Our target is a NIL domain protein from Acidimicrobiaceae: MAHQRVKLIYPPGLVTQPVLAHLALDHRVMADIRRANVEDGTGWLVCELEGDAIDLTSGLAWLVEIGVEVESLGDVVES

Our starting binder is a nanobody of 113 residues: DVQLQASGGGSVQAGGSLRLSCVASQNIYDLLAMGWYRQVPGSQRERVALISRRGSDLAGSVEGRFTISRDNAKNSIYLQMNNLKPEDSAVYYCRAFAGRSYWGQGTQVTVSS

Computed backbone of the complex, before any changes:
Amino acid sequence: MAHQRVKLIYPPGLVTQPVLAHLALDHRVMADIRRANVEDGTGWLVCELEGDAIDLTSGLAWLVEIGVEVESLGDVVES
Amino acid sequence: DVQLQASGGGSVQAGGSLRLSCVASQNIYDLLAMGWYRQVPGSQRERVALISRRGSDLAGSVEGRFTISRDNAKNSIYLQMNNLKPEDSAVYYCRAFAGRSYWGQGTQVTVSS
């Protein structure tokens, strides 16, 4: 399983659609929501995405394809 | 912004091979993903292949015939297209995902019987 922390920035109107449900059902990527700000027709989520490496890749691409801006937050390398 | 330069298109007979290349203007290791899409007139662009540092995925229609790869040192991805069929004829586009997505210019692939 791969993990990626992201901020998902929704365009106007998309926040009313079950994006995370489709991400899980169609791409097998589970989202653990850490923070959310949802206003009338706009919003963003900070979440941890989890799935097999290729599923995560296809899910991230799909999010961008439907108009979600995907900002990577979880690629901090601390060692 | 990510700028993408695609090359390698052309005309071949069925059963032939072509290799497409796409060079990105920045370090591709840091991109979410890159991919190849194709479009025939009157249709939507369809995803052919996707690659990231985590792995790659190919559309079912090209599985076993096409291979996608990346070379981080050259900031490039490649699409090796073998056993080409007339239905593979399309304009092929390189795409990069980095928060938003960015498209390269199309390159025409024409496969004749």

Numbering runs sequentially along each chain, without an antibody scheme. The site to keep in view is a helical stretch of the target from Ala53 to Glu65, together with nearby strand residues including His3, Gln4, Glu69 and Val70. Nothing here has been measured: every structure and outcome is a prediction. Each trial mutates the best design so far, which we call the parent.

Trial 1 is R54D, in CDR2. The starting design has no reliable placement on the target, so we cannot say what its Arg54 touches. The variant behaves as a poorer binder in the prediction. It cannot be placed either, so no contact explains the cost of reversing the charge.

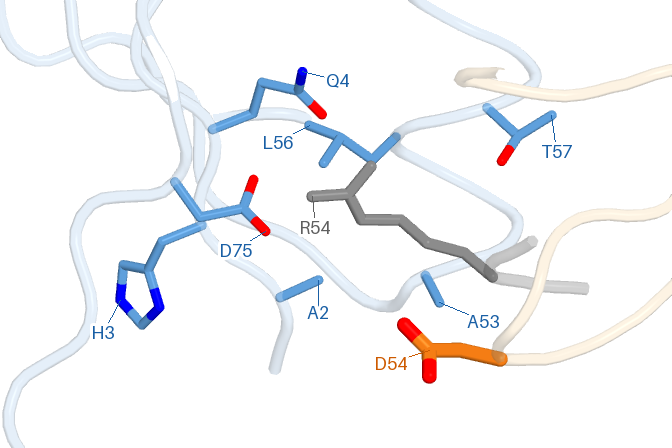
R54D near target His3, Gln4 and Leu56, with the old side chain gray, the new one orange and target residues blue. In every panel, a dashed line is a polar contact in that particular model; the text counts only contacts that most of the models share.

Trial 2, D57N, neutralizes a CDR2 aspartate whose partners are likewise unknown. Swapping in asparagine is expected to weaken binding. The docking remains uncertain, and so does the reason.

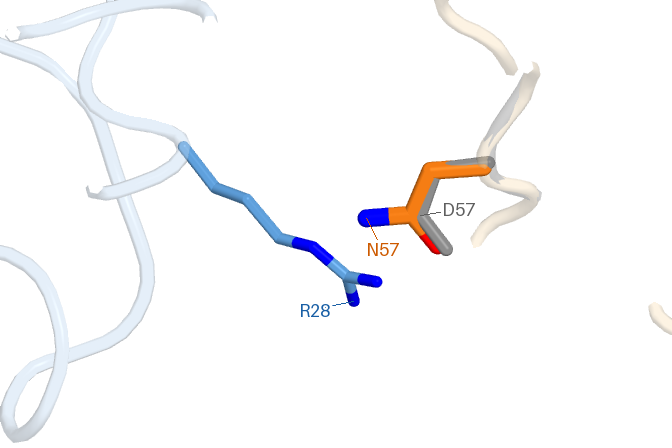
D57N near target Arg28, with the old binder laid onto the new pose.

Trial 3, S52Y, puts an aromatic ring in place of a CDR2 serine with no assignable contacts. The predicted consequence for complex formation is a loss. Again we have no trustworthy interface to interpret.

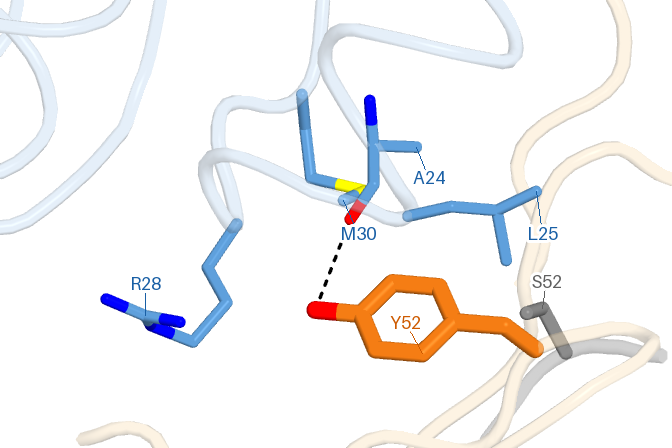
S52Y near target Ala24, Leu25, Arg28 and Met30, with the old binder laid onto the new pose.

Trial 4, R54G, removes the side chain of binder Arg54, still without known partners. Against the parent, the variant loses on predicted affinity. Glycine may loosen the loop, but no dependable structure lets us check.

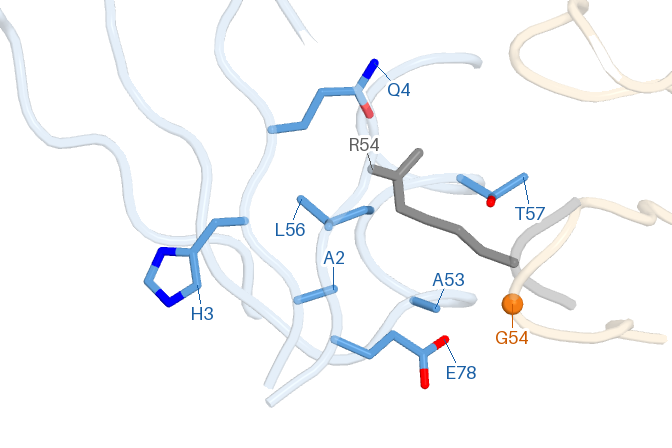
R54G near target His3, Gln4, Ala53 and Leu56.

Trial 5, F97Y, adds a hydroxyl to a CDR3 phenylalanine whose contacts are undefined. This is expected to strengthen the complex greatly, and the variant becomes the parent. We now have a credible pose: binder Tyr97 lies against Ala61, Val64 and Glu65 of the target helix and hydrogen bonds to that glutamate. The ring probably covers the nonpolar patch while the hydroxyl fixes its orientation.

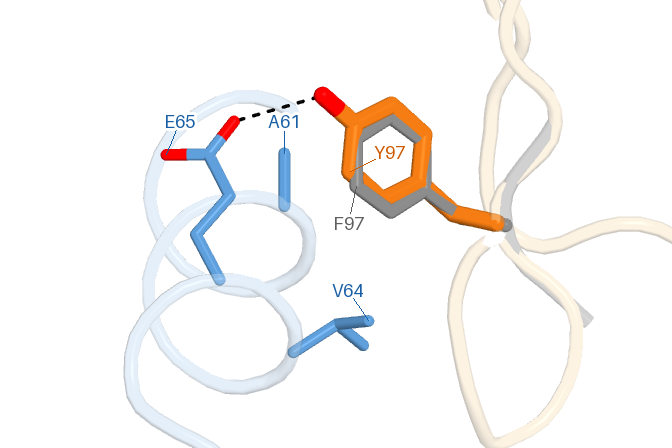
F97Y beside target Ala61, Val64 and Glu65.

Trial 6 makes R54D in this parent, where binder Arg54 hydrogen bonds to the target's Gln4 and His3 backbone and rests against its Ala53 and Leu56. The variant is modelled as a severely compromised binder. The defined pose disappears, plausibly because aspartate has neither the reach nor the hydrogen bond donors of arginine.

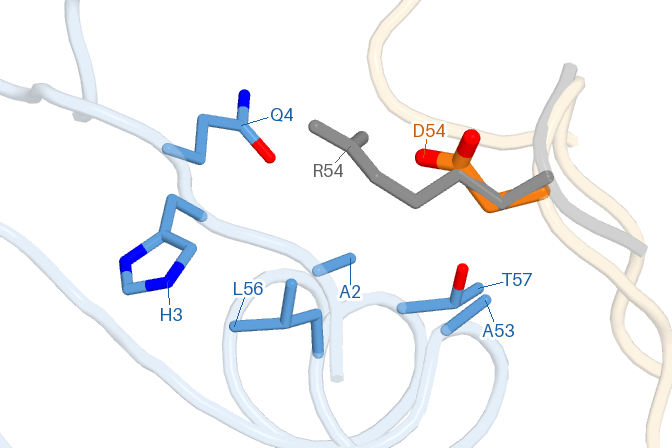
R54D among target His3, Gln4, Ala53 and Leu56.

Trial 7, R53T, shortens the neighboring CDR2 arginine, which only grazes target Gln4. Swapping in threonine leaves a weaker predicted binder. The threonine finds no lasting partner, although binder Arg54 gains a contact with target Ala2. So small a change in contacts hardly explains the loss; the positive charge may matter.

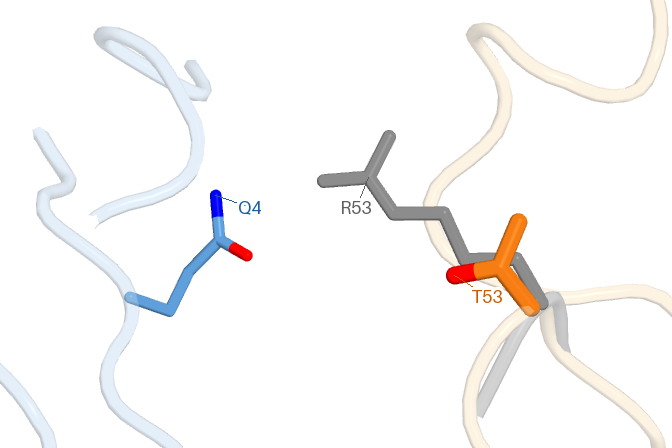
R53T beside target Gln4.

Trial 8, L50S, changes a CDR2 leucine that sits against Thr57, Ser58 and Ala61 of the target helix. For complex formation, the computed result is a large loss. The binder can no longer be placed reliably, suggesting that small, polar serine cannot replace leucine's nonpolar packing.

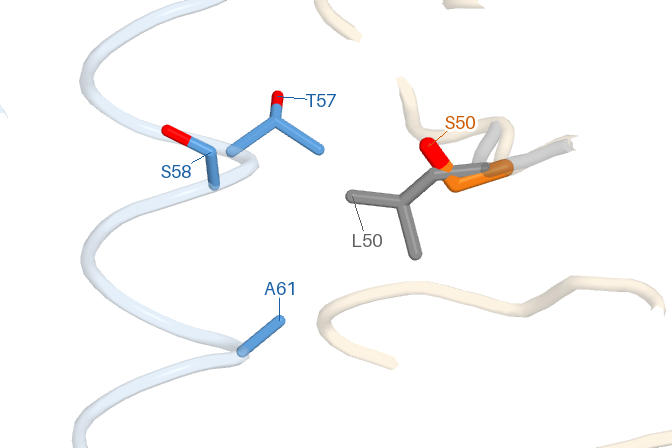
L50S near target Thr57, Ser58 and Ala61, with the variant laid onto the parent's pose.

Trial 9, G99Y, replaces a CDR3 glycine whose backbone hydrogen bonds to that of target Val70. Against the parent, this variant loses heavily on predicted affinity. Yet the backbone bond survives and the tyrosine adds contact with target Glu69, so the contacts do not account for it. Perhaps the loop needs a backbone shape that glycine adopts more easily.

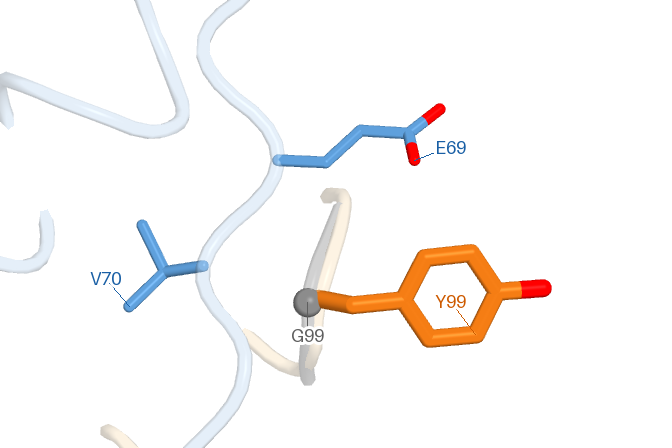
G99Y beside target Glu69 and Val70.

Trial 10, L50Y, puts a larger residue where the binder's leucine meets target Thr57, Ser58 and Ala61. We expect a much weaker complex from the prediction. The binder docks differently, with its tyrosine hydrogen bonding to the target's Ala24 backbone and touching target Arg28 and Met30. Taken with serine, this suggests that the original spot needs a medium-sized nonpolar side chain.

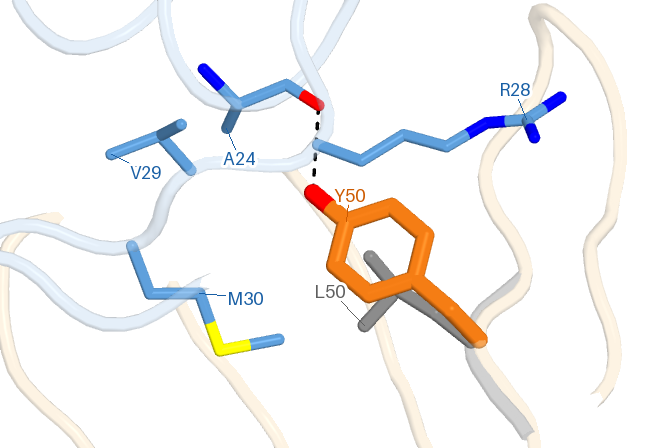
L50Y near target Ala24, Arg28 and Met30, with the old binder laid onto the new pose.

Trial 11, Y97I, substitutes a branched aliphatic residue for the tyrosine that covers target Ala61 and Val64 and bonds to Glu65. The variant behaves as a far poorer binder in the model. No convincing pose remains, probably because isoleucine offers neither the flat ring nor the hydroxyl.

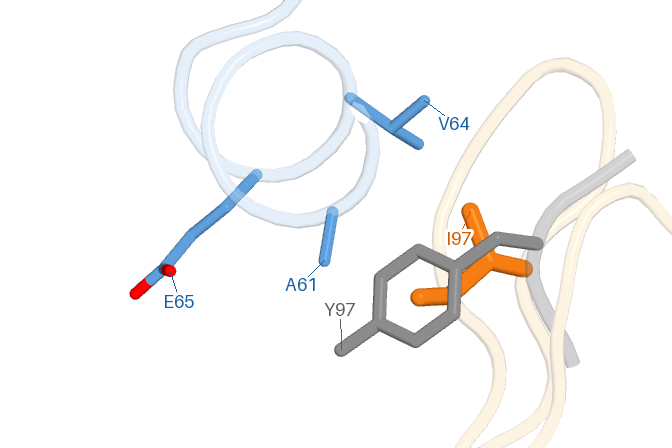
Y97I beside target Ala61, Val64 and Glu65.

Trial 12, D57E, lengthens the CDR2 aspartate that leans on target Ile54. Swapping in glutamate is predicted to give a stronger binder, and we carry it forward alongside F97Y. Binder Glu57 touches the same isoleucine, so no new partner explains the gain. The extra methylene may fit better while preserving the charge that asparagine removed.

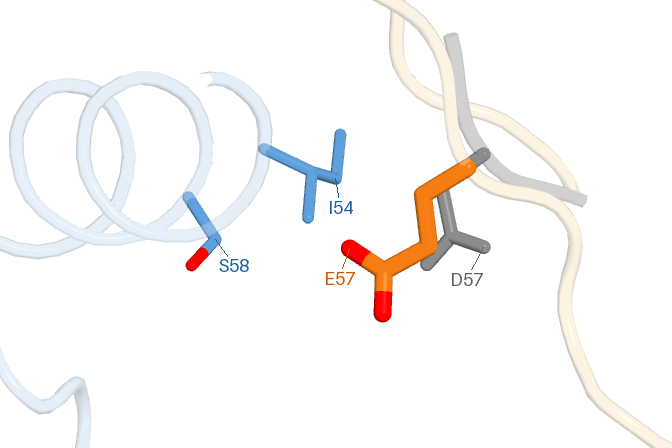
D57E beside target Ile54 and Ser58.

Trial 13, R54K, exchanges one positive residue for another where binder Arg54 bonds to target His3 and Gln4 and contacts Ala53 and Leu56. The predicted effect on complex formation is a large loss. Lysine keeps only the contact with target Ala53. Charge alone seems insufficient, and with aspartate and glycine also disfavored, the likely requirement is arginine's guanidinium group with its several donors.

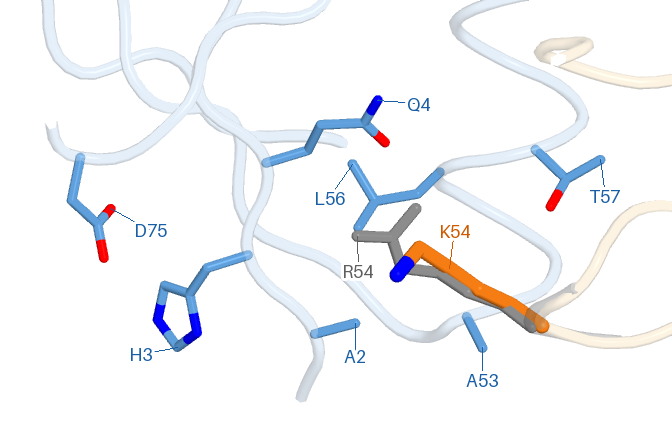
R54K among target His3, Gln4, Ala53 and Leu56.

Trial 14, Y97V, returns to the CDR3 tyrosine lying on target Ala61, Val64 and Glu65. Against the parent, the variant falls far behind on predicted affinity. As with isoleucine, the placement becomes uncertain, so hydrophobicity alone appears not to serve here.

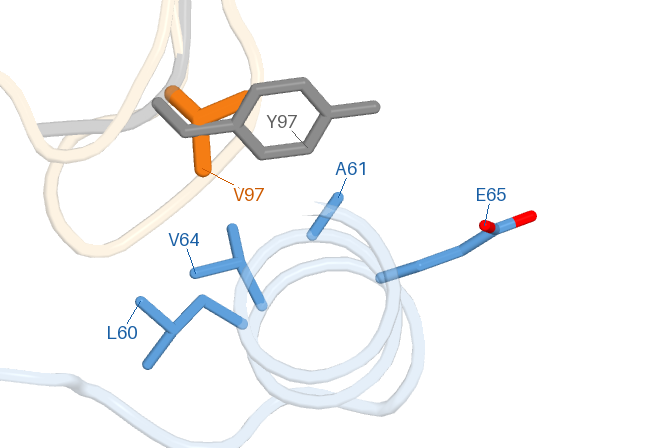
Y97V near target Leu60, Ala61, Val64 and Glu65.

Trial 15, R100I, puts a nonpolar residue in place of the CDR3 arginine that forms a salt bridge with target Glu69. This is expected to weaken the complex sharply. The binder has no settled pose, possibly because isoleucine leaves that carboxylate without a partner.

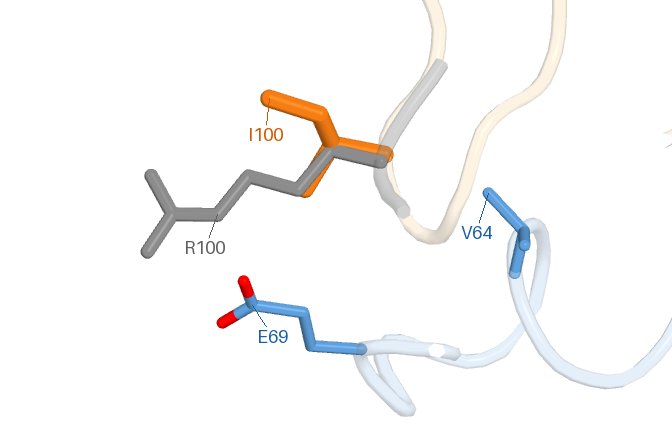
R100I near target Val64 and Glu69, with the variant laid onto the parent's pose.

Trial 16, G55A, adds a methyl group to a CDR2 glycine that just brushes target Ile54. The variant behaves as an improved binder in the prediction, and we keep it. Binder Ala55 nestles against target Ala53 and Ile54, while binder Arg54 gives up its contact with that alanine. The methyl probably fills a small gap against the helix.

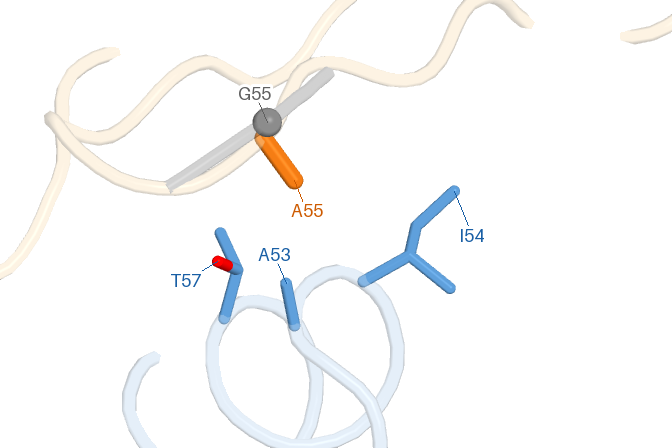
G55A beside target Ala53, Ile54 and Thr57.

The best design overall carries G55A, D57E and F97Y, and is predicted to bind far better than the start, through a well-defined interface: DVQLQASGGGSVQAGGSLRLSCVASQNIYDLLAMGWYRQVPGSQRERVALISRRASELAGSVEGRFTISRDNAKNSIYLQMNNLKPEDSAVYYCRAYAGRSYWGQGTQVTVSS

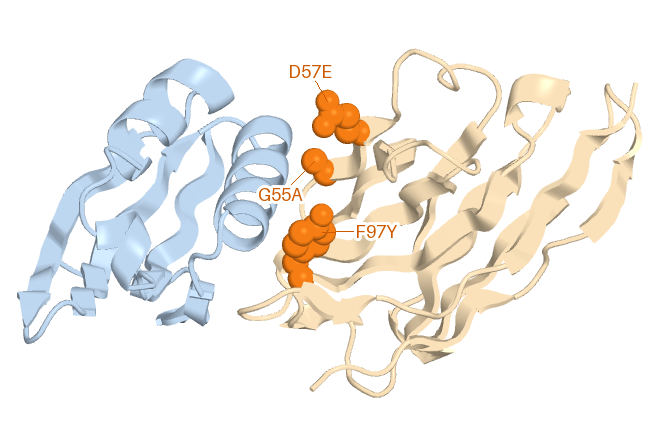
The whole final complex, with the target pale blue, the binder pale orange and the side chains changed by G55A, D57E and F97Y as orange spheres.

So what does this target want? Along its helix, the predictions favor a binder with tyrosine at 97, covering target Ala61 and Val64 and bonding to Glu65. That glutamate also takes a hydrogen bond from binder Tyr37 and salt bridges from binder Arg47 and Arg95, though these were never varied. Further along, the favored binder residues are leucine at 50, serine at 52 for a hydrogen bond to target Thr57, and alanine at 55 and glutamate at 57 against target Ile54.

At the strands, the predictions favor binder Arg54 for hydrogen bonds to target His3 and Gln4, binder Gly99 for backbone pairing with target Val70, and binder Arg100 beside target Glu69, a packing contact in the final model. Binder Arg53 is also worth keeping, and in that model it reaches target Gln4 and Asp75. The predictions argue against giving up those arginines, even for lysine at 54, against serine or tyrosine at 50, against bulk at 52 or 99, and against branched aliphatic residues at 97. Each predicted gain comes from a small addition: a hydroxyl, a methylene or a methyl.